# A minibinder against an archaeal molybdopterin oxidoreductase

A methionine sits among the lysines of a target helix, offering an oily patch in positively charged surroundings. The target is an archaeal molybdopterin oxidoreductase, possibly a single domain of it, and the binder is an 83-residue helical protein.

Target sequence: MKNEIICISCPLGCYLTVNHNQNKLKNVIGNRCSLGLNYAKKEILNPERTLTTTVKVSNGNLPLVSVKTSQPIPKNKIFSAMKLLAKIKIDAPVEIGEKIIQNIFDTNANVIATKNIIKMKK

Starting binder: GPSRRELVARAEATSIRWMEAYIDDDERAQRRLARRLRRLLRRIARKAPPNSALARMVREGIAEGEPPFNIFFRLEAEVPLDD

A model of the two together, with the target as the first chain:
Amino acid sequence: MKNEIICISCPLGCYLTVNHNQNKLKNVIGNRCSLGLNYAKKEILNPERTLTTTVKVSNGNLPLVSVKTSQPIPKNKIFSAMKLLAKIKIDAPVEIGEKIIQNIFDTNANVIATKNIIKMKK
Amino acid sequence: GPSRRELVARAEATSIRWMEAYIDDDERAQRRLARRLRRLLRRIARKAPPNSALARMVREGIAEGEPPFNIFFRLEAEVPLDD
């Protein structure tokens, strides 16, 4: 894969051509210093991953529901997303595909339930 | 033995290492670090007053099968963890 970016690490604004294979940098063309190489690594190595975890459920036949992001999100947002979801409690019933959070941290990913939870009666 | 403050610091470090293992798709490390974090949470709870919010949240989370990582983050958000 090949990407073209402009380095902003210094006032020269080097035009970089970056060759990579997923999360592995092959080479960088156009950098004049090590700052350009480091900038290219950060901009190209933006790995993503689907987050799976659980959310607390009140009044359900189970106290937790499994959830996932609807698409991969940046790895640097995984920790924040897990911390947010650990604090959330939703009320039963819960249906598969139900959006728990829409557009989490501006990633265009939703957090959706992956299991049905039935509401418990007294 | 270590203070509650010391155990909390170890739990935080363990949670960071667990997150790194999760990101790296290292399932063996994830399991090992989750077990370590669960043990640390139990030790933290034992050093807290038995009827404290801290002790209750740990006991309930373990009983409900909540992942240790989630229990720790909930504690950070809702209770003081210092001695």

All structures and outcomes here come from computer predictions, not measurements. Binder helices 1 and 4 face that methionine, the target's M82, and its neighbour F79. Each variant is made from the running best, initially the starting binder.

## Helix 4 and the binder's loops

Which binds more strongly, the running best or a variant with N to Q at position 70 and F to Y at position 73?

Result: The running best, by prediction. Binder N70 hydrogen-bonds to the target's T54, and F73 rests on target F79 and K83. The variant has no reliable placement, and this pairing cannot show which swap is responsible.

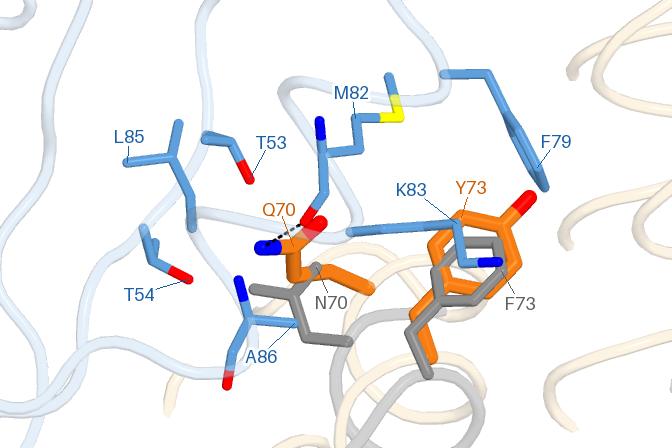
Swaps at positions 70 and 73 near target T54, F79 and K83, with old side chains gray, new ones orange and target residues blue. Here and below, any dashes link polar atoms that lie close in one sampled model; only those that persist from model to model count as bonds in the text.

If built, would the variant with D to E at position 24 beat the running best?

Result: Probably not; it is predicted to fall short. D24 only grazes the target's R49, yet the longer acid leaves the binding position uncertain. So faint a contact does not explain the loss.

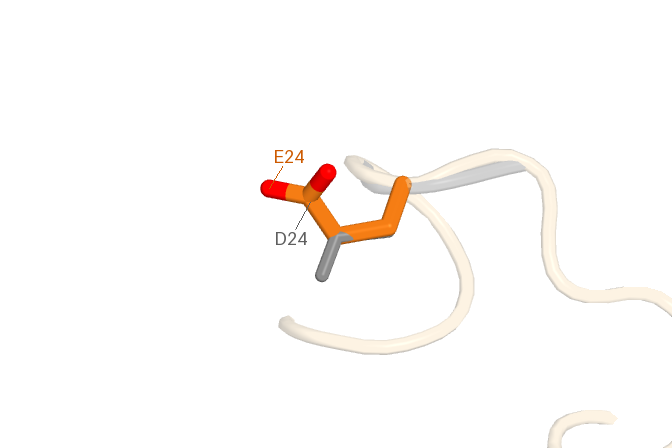
D to E at position 24, overlaid on the earlier pose, with no target residue close enough to draw.

Does F to P at position 69 make binding tighter or looser?

Result: Looser, in the model. The helix 4 ring lies against target F79 and M82, whereas the proline variant finds no dependable fit. Proline probably covers that patch poorly, and it also constrains the backbone.

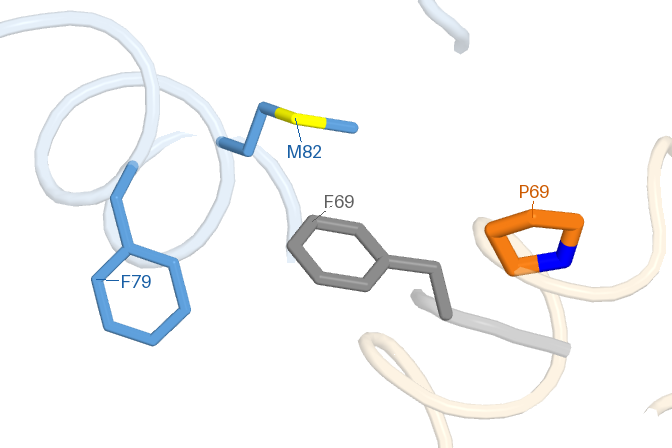
F to P at position 69, beside target F79 and M82.

How does D to L at position 25 rate as a modification?

Result: Most likely harmful to predicted binding. This loop aspartate forms a salt bridge with the target's R49. Leucine has no charge to offer, which may be why the complex no longer settles.

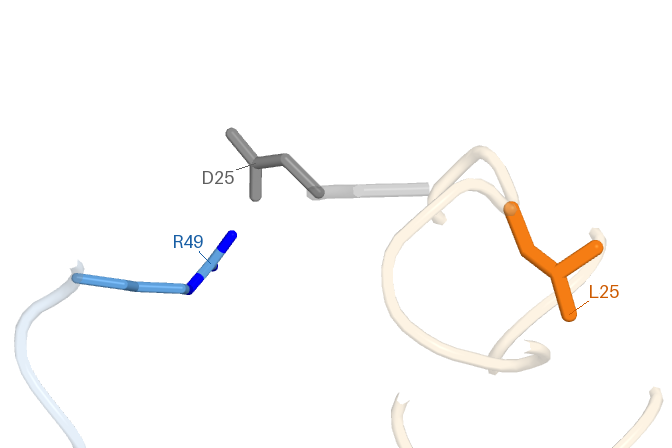
D to L at position 25, overlaid on the earlier pose near target R49.

True or false: would E to R at position 66 boost affinity?

Result: False; predicted affinity falls. The loop glutamate leans on target L64, while the arginine variant cannot be placed with confidence. A positive charge may be unwelcome so near the target's K56.

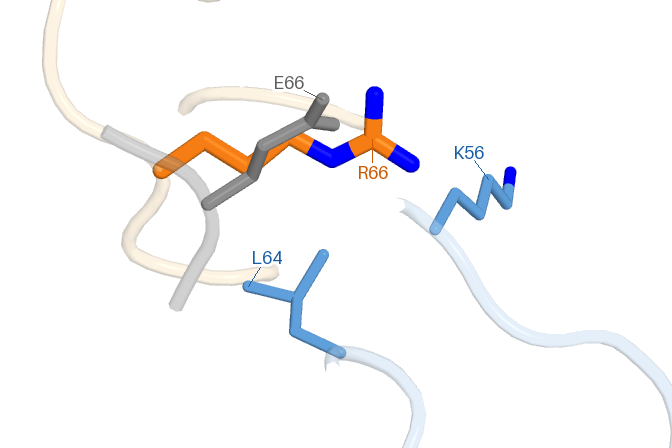
E to R at position 66, with target K56 and L64.

## Around the target helix and strands

Does I to D at position 16 undermine the running best?

Result: No, it improves predicted binding and is carried forward. In helix 1, I16 makes no consistent contact, and D16 just brushes target F79. Binder I23 gains contact with target I78, while binder E76 loses its salt bridge to target K83. Added negative charge may suit this lysine-rich face, though the contacts offer no clear explanation.

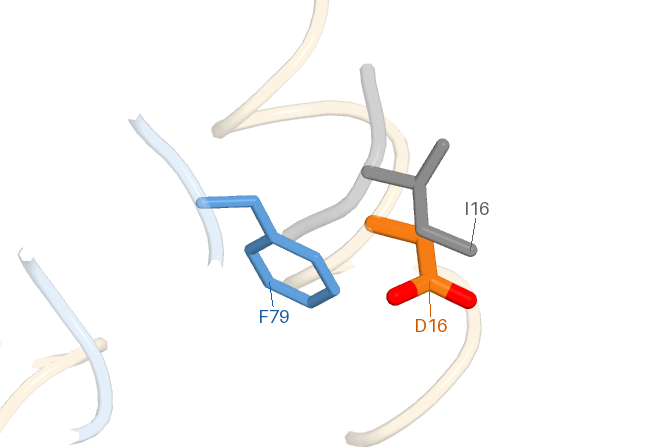
I to D at position 16, near target F79.

Which binds more strongly, the running best or the variant with E to Y at position 64?

Result: The running best appears stronger in the model. E64, in helix 3, forms a salt bridge with target K56 and touches P63. Tyrosine lies against target L62 and L64 instead, and the binder shifts, its Y22 leaving target R49 for K75. The new packing apparently cannot replace the charge pair.

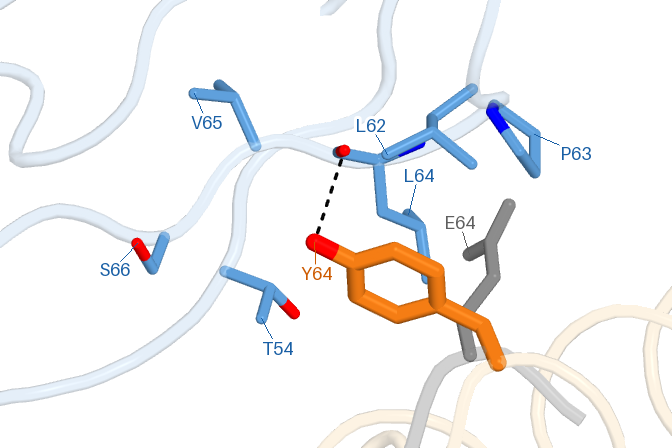
E to Y at position 64 near target L62, P63 and L64, with the old binder overlaid on the new pose.

Would F to Y at position 73, on its own, beat the running best?

Result: Most likely yes, by prediction, and it is kept. In the running best, F73 rests on target K83; tyrosine also reaches F79, although binder Y22 and I23 give up some contact. A ring with a polar tip plausibly suits a lysine's oily stem and charged end. This casts suspicion on Q70 in the earlier paired variant.

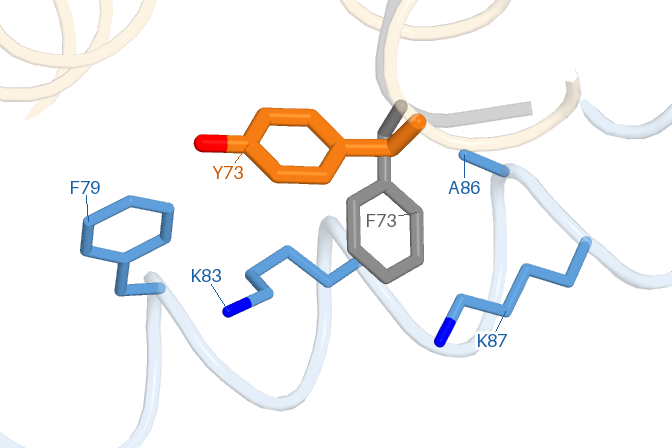
F to Y at position 73, with target F79, K83, A86 and K87.

Does P to L at position 67 make binding tighter or looser?

Result: Tighter, as modelled, so L67 stays. The loop proline skims target T54, and leucine skims T53 as well. Extra reach or a freer backbone could help, but such light contacts leave the cause open.

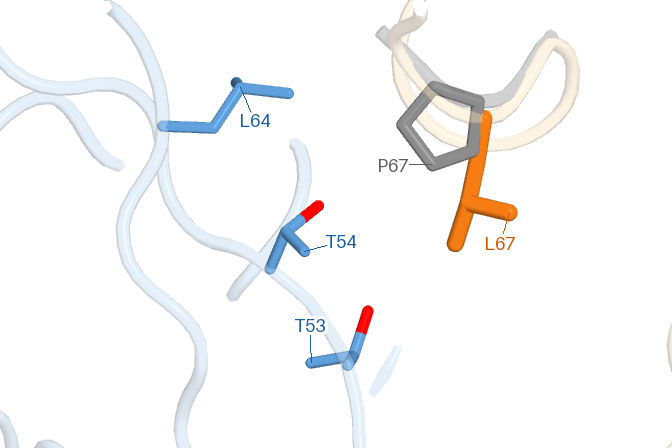
P to L at position 67, near target T53, T54 and L64.

How does A to R at position 77 rate?

Result: Very harmful to predicted binding. The small helix 4 alanine tucks against target K87, whereas arginine brings a positive charge up to that lysine. Binder N70 also loses its hydrogen bond to the target's T54 backbone, suggesting that repulsion or bulk unseats the helix.

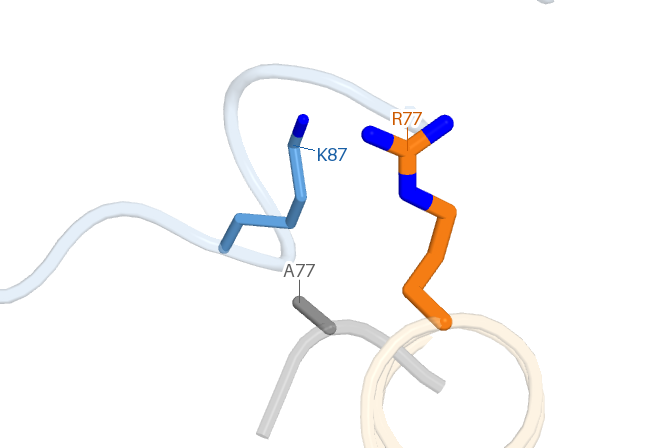
A to R at position 77, facing target K87.

## Helices 1 and 3 and the strand edge

True or false: would Y to E at position 22, with E to M at position 64, boost affinity?

Result: False; predicted affinity drops sharply. Binder Y22 hydrogen-bonds to the target's T52 backbone and lies against I78, while binder E64 pairs with target K56. With both replaced, no convincing complex emerges, and either loss could be responsible.

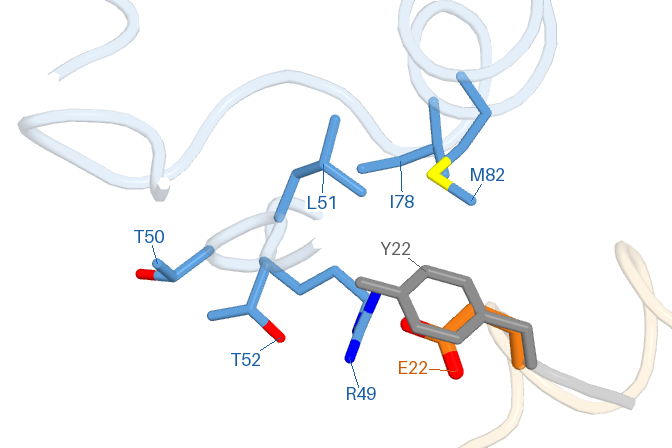
Y to E at position 22, with target L51, T52, I78 and M82.

Does E to Q at position 60 undermine the running best?

Result: No, predicted binding keeps pace, and the running best retains E60. This helix 3 glutamate has no lasting contact, and glutamine only grazes target K56, so its charge seems to matter little.

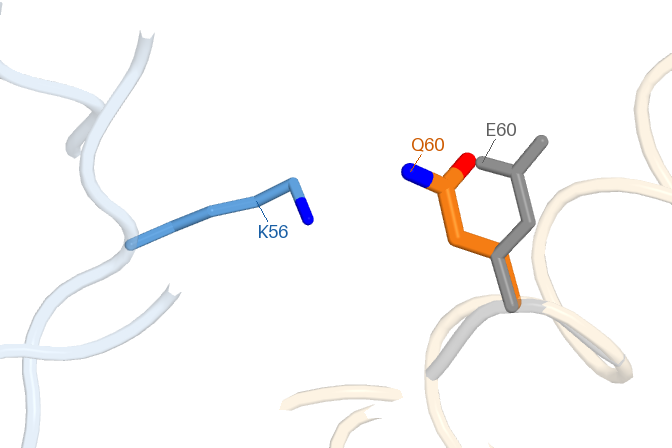
E to Q at position 60, near target K56.

Which binds more strongly, the running best or the variant with N to L at position 70?

Result: The running best, by a wide predicted margin. N70 hydrogen-bonds to the target's T54 backbone and sits against A86. Leucine cannot make that bond and only brushes its surroundings, while binder A77 loses contact with target K87. The position seems to need a precisely placed polar group.

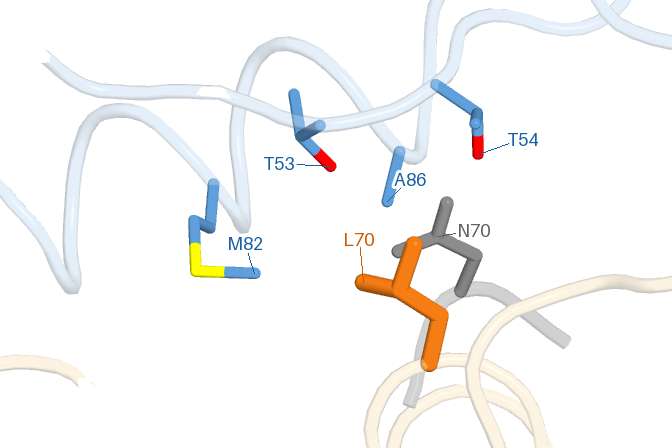
N to L at position 70, among target T53, T54, M82 and A86.

Would S to A at position 15, with M to A at position 19, beat the running best?

Result: Most likely yes, by prediction, and both swaps are carried forward. Position 15 makes no regular contact either way. A19 still meets target F79 and M82, as methionine does, and binder Y22 gains contact with target L51 and M82. Less bulk may let helix 1 sit closer, and alanine favors helices, but neither swap can be credited alone.

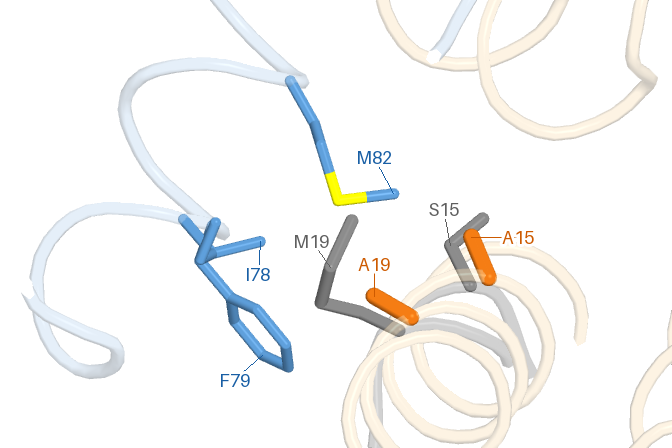
Swaps to A at positions 15 and 19, with target I78, F79 and M82.

## The target's lysines and their neighbours

Does N to T at position 70, with Y to H at position 73, make binding tighter or looser?

Result: Much looser, in the model. H73 still rests on target K83, and T70 on target A86, but the hydrogen bond to the target's T54 backbone disappears. Binder R74 also loses its bond to the target's A86 backbone. This fits the other losses at position 70, although histidine may contribute.

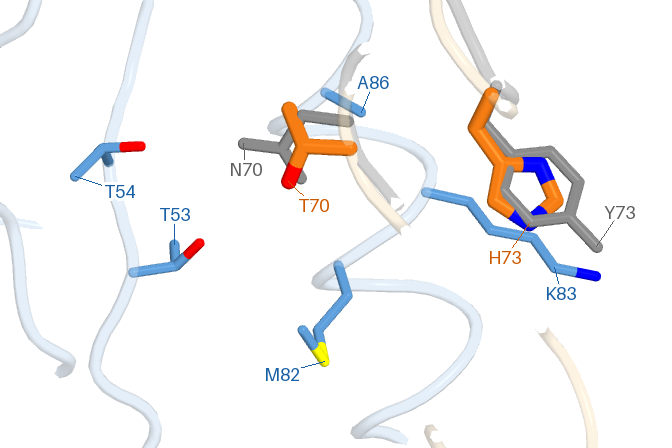
Swaps at positions 70 and 73, near target T54, K83 and A86.

How does Y to K at position 73 rate?

Result: Most likely very harmful to predicted binding. Tyrosine lies along target K83, whereas the lysine variant has no trustworthy placement. Trading a flat ring for a like charge probably removes packing and adds repulsion.

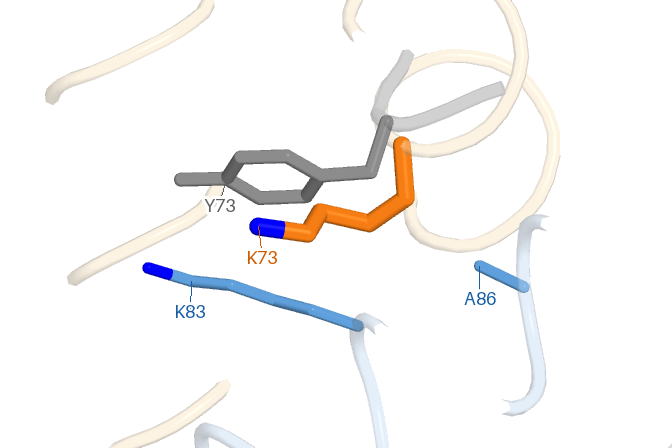
Y to K at position 73, overlaid on the earlier pose beside target K83 and A86.

True or false: would I to R at position 23, with A to D at position 77, boost affinity?

Result: False; predicted affinity falls steeply, and no settled complex forms. Binder I23 nestles against target K75 and I78, and A77 against target K87. Arginine might repel K75, or aspartate might fit poorly despite its complementary charge; the effects cannot be separated.

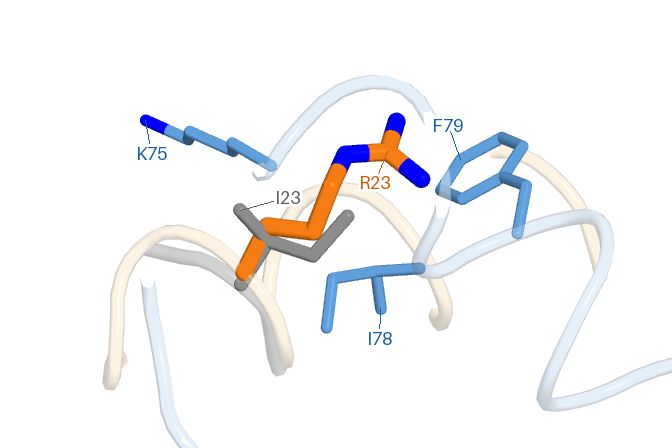
I to R at position 23, overlaid on the earlier pose near target K75, I78 and F79.

Does E to F at position 66 undermine the running best?

Result: Yes, predicted binding suffers badly. Glutamate touches target L64, while phenylalanine also reaches K56 and P63, and binder R74 gains hydrogen bonds to the target backbone. These gains do not explain the decline. As with arginine here, losing a negative charge near target K56 may be the cost.

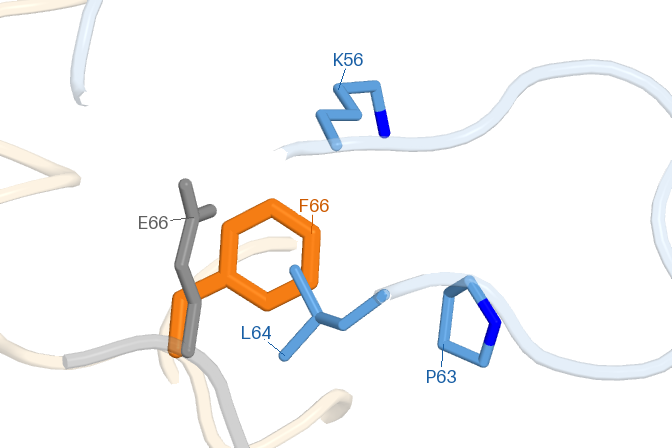
E to F at position 66, with target K56, P63 and L64.

Which binds more strongly, the running best or the variant with R to D at position 74?

Result: The running best is predicted to be far stronger. In helix 4, R74 lies against target K56 and hydrogen-bonds to the target's A86 backbone. Aspartate gains a salt bridge with K56 but loses that bond. The binder shifts, and its Y22 lets go of target L51, T52 and M82. The new charge pair seemingly comes at the expense of the wider fit.

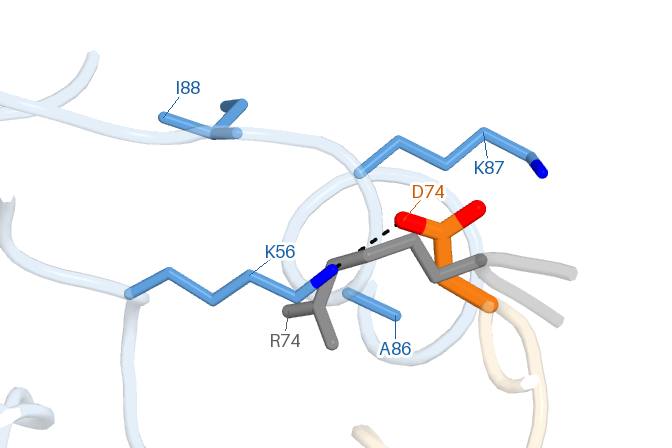
R to D at position 74, with target K56, A86, K87 and I88.

## The whole interface

The overall best carries I to D at position 16, F to Y at position 73, P to L at position 67, S to A at position 15 and M to A at position 19. It is predicted to bind far better than the starting binder, with a confidently modelled interface.

Final binder: GPSRRELVARAEATADRWAEAYIDDDERAQRRLARRLRRLLRRIARKAPPNSALARMVREGIAEGELPFNIFYRLEAEVPLDD

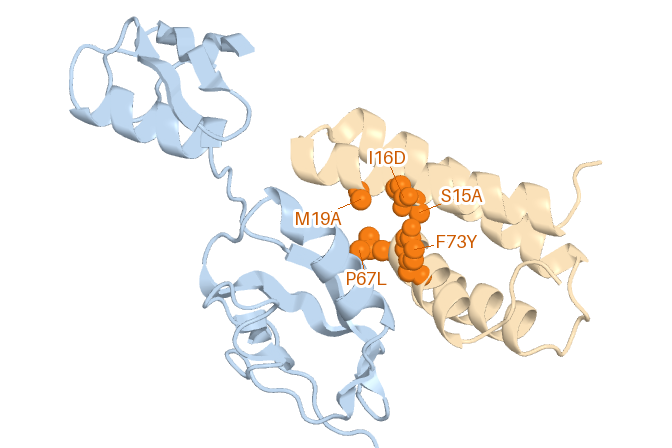
The final complex, with the target pale blue, the binder pale orange and side chains that differ from the start as orange spheres.

The predictions favor nonpolar cover over the target's I78, F79 and M82, supplied by binder W18, A19, Y22, I23 and F69. They also favor side chains that hydrogen-bond to the target backbone: binder Y22 to T52, N70 to T54 and R74 to A86. Every variant that replaces one of these fares worse, though Y22 is never changed alone.

Around the target's lysines, the modelled preference is for tyrosine at binder position 73, alanine at 77 and glutamate at 64 and 66. Aspartates at 16, 24 and 25 and leucine at 67 are also favored, though they touch the target lightly at most in the final design. The predictions discourage proline at 69, positive charges at 66, 73 or 77, and trading an established hydrogen bond or salt bridge for a new contact.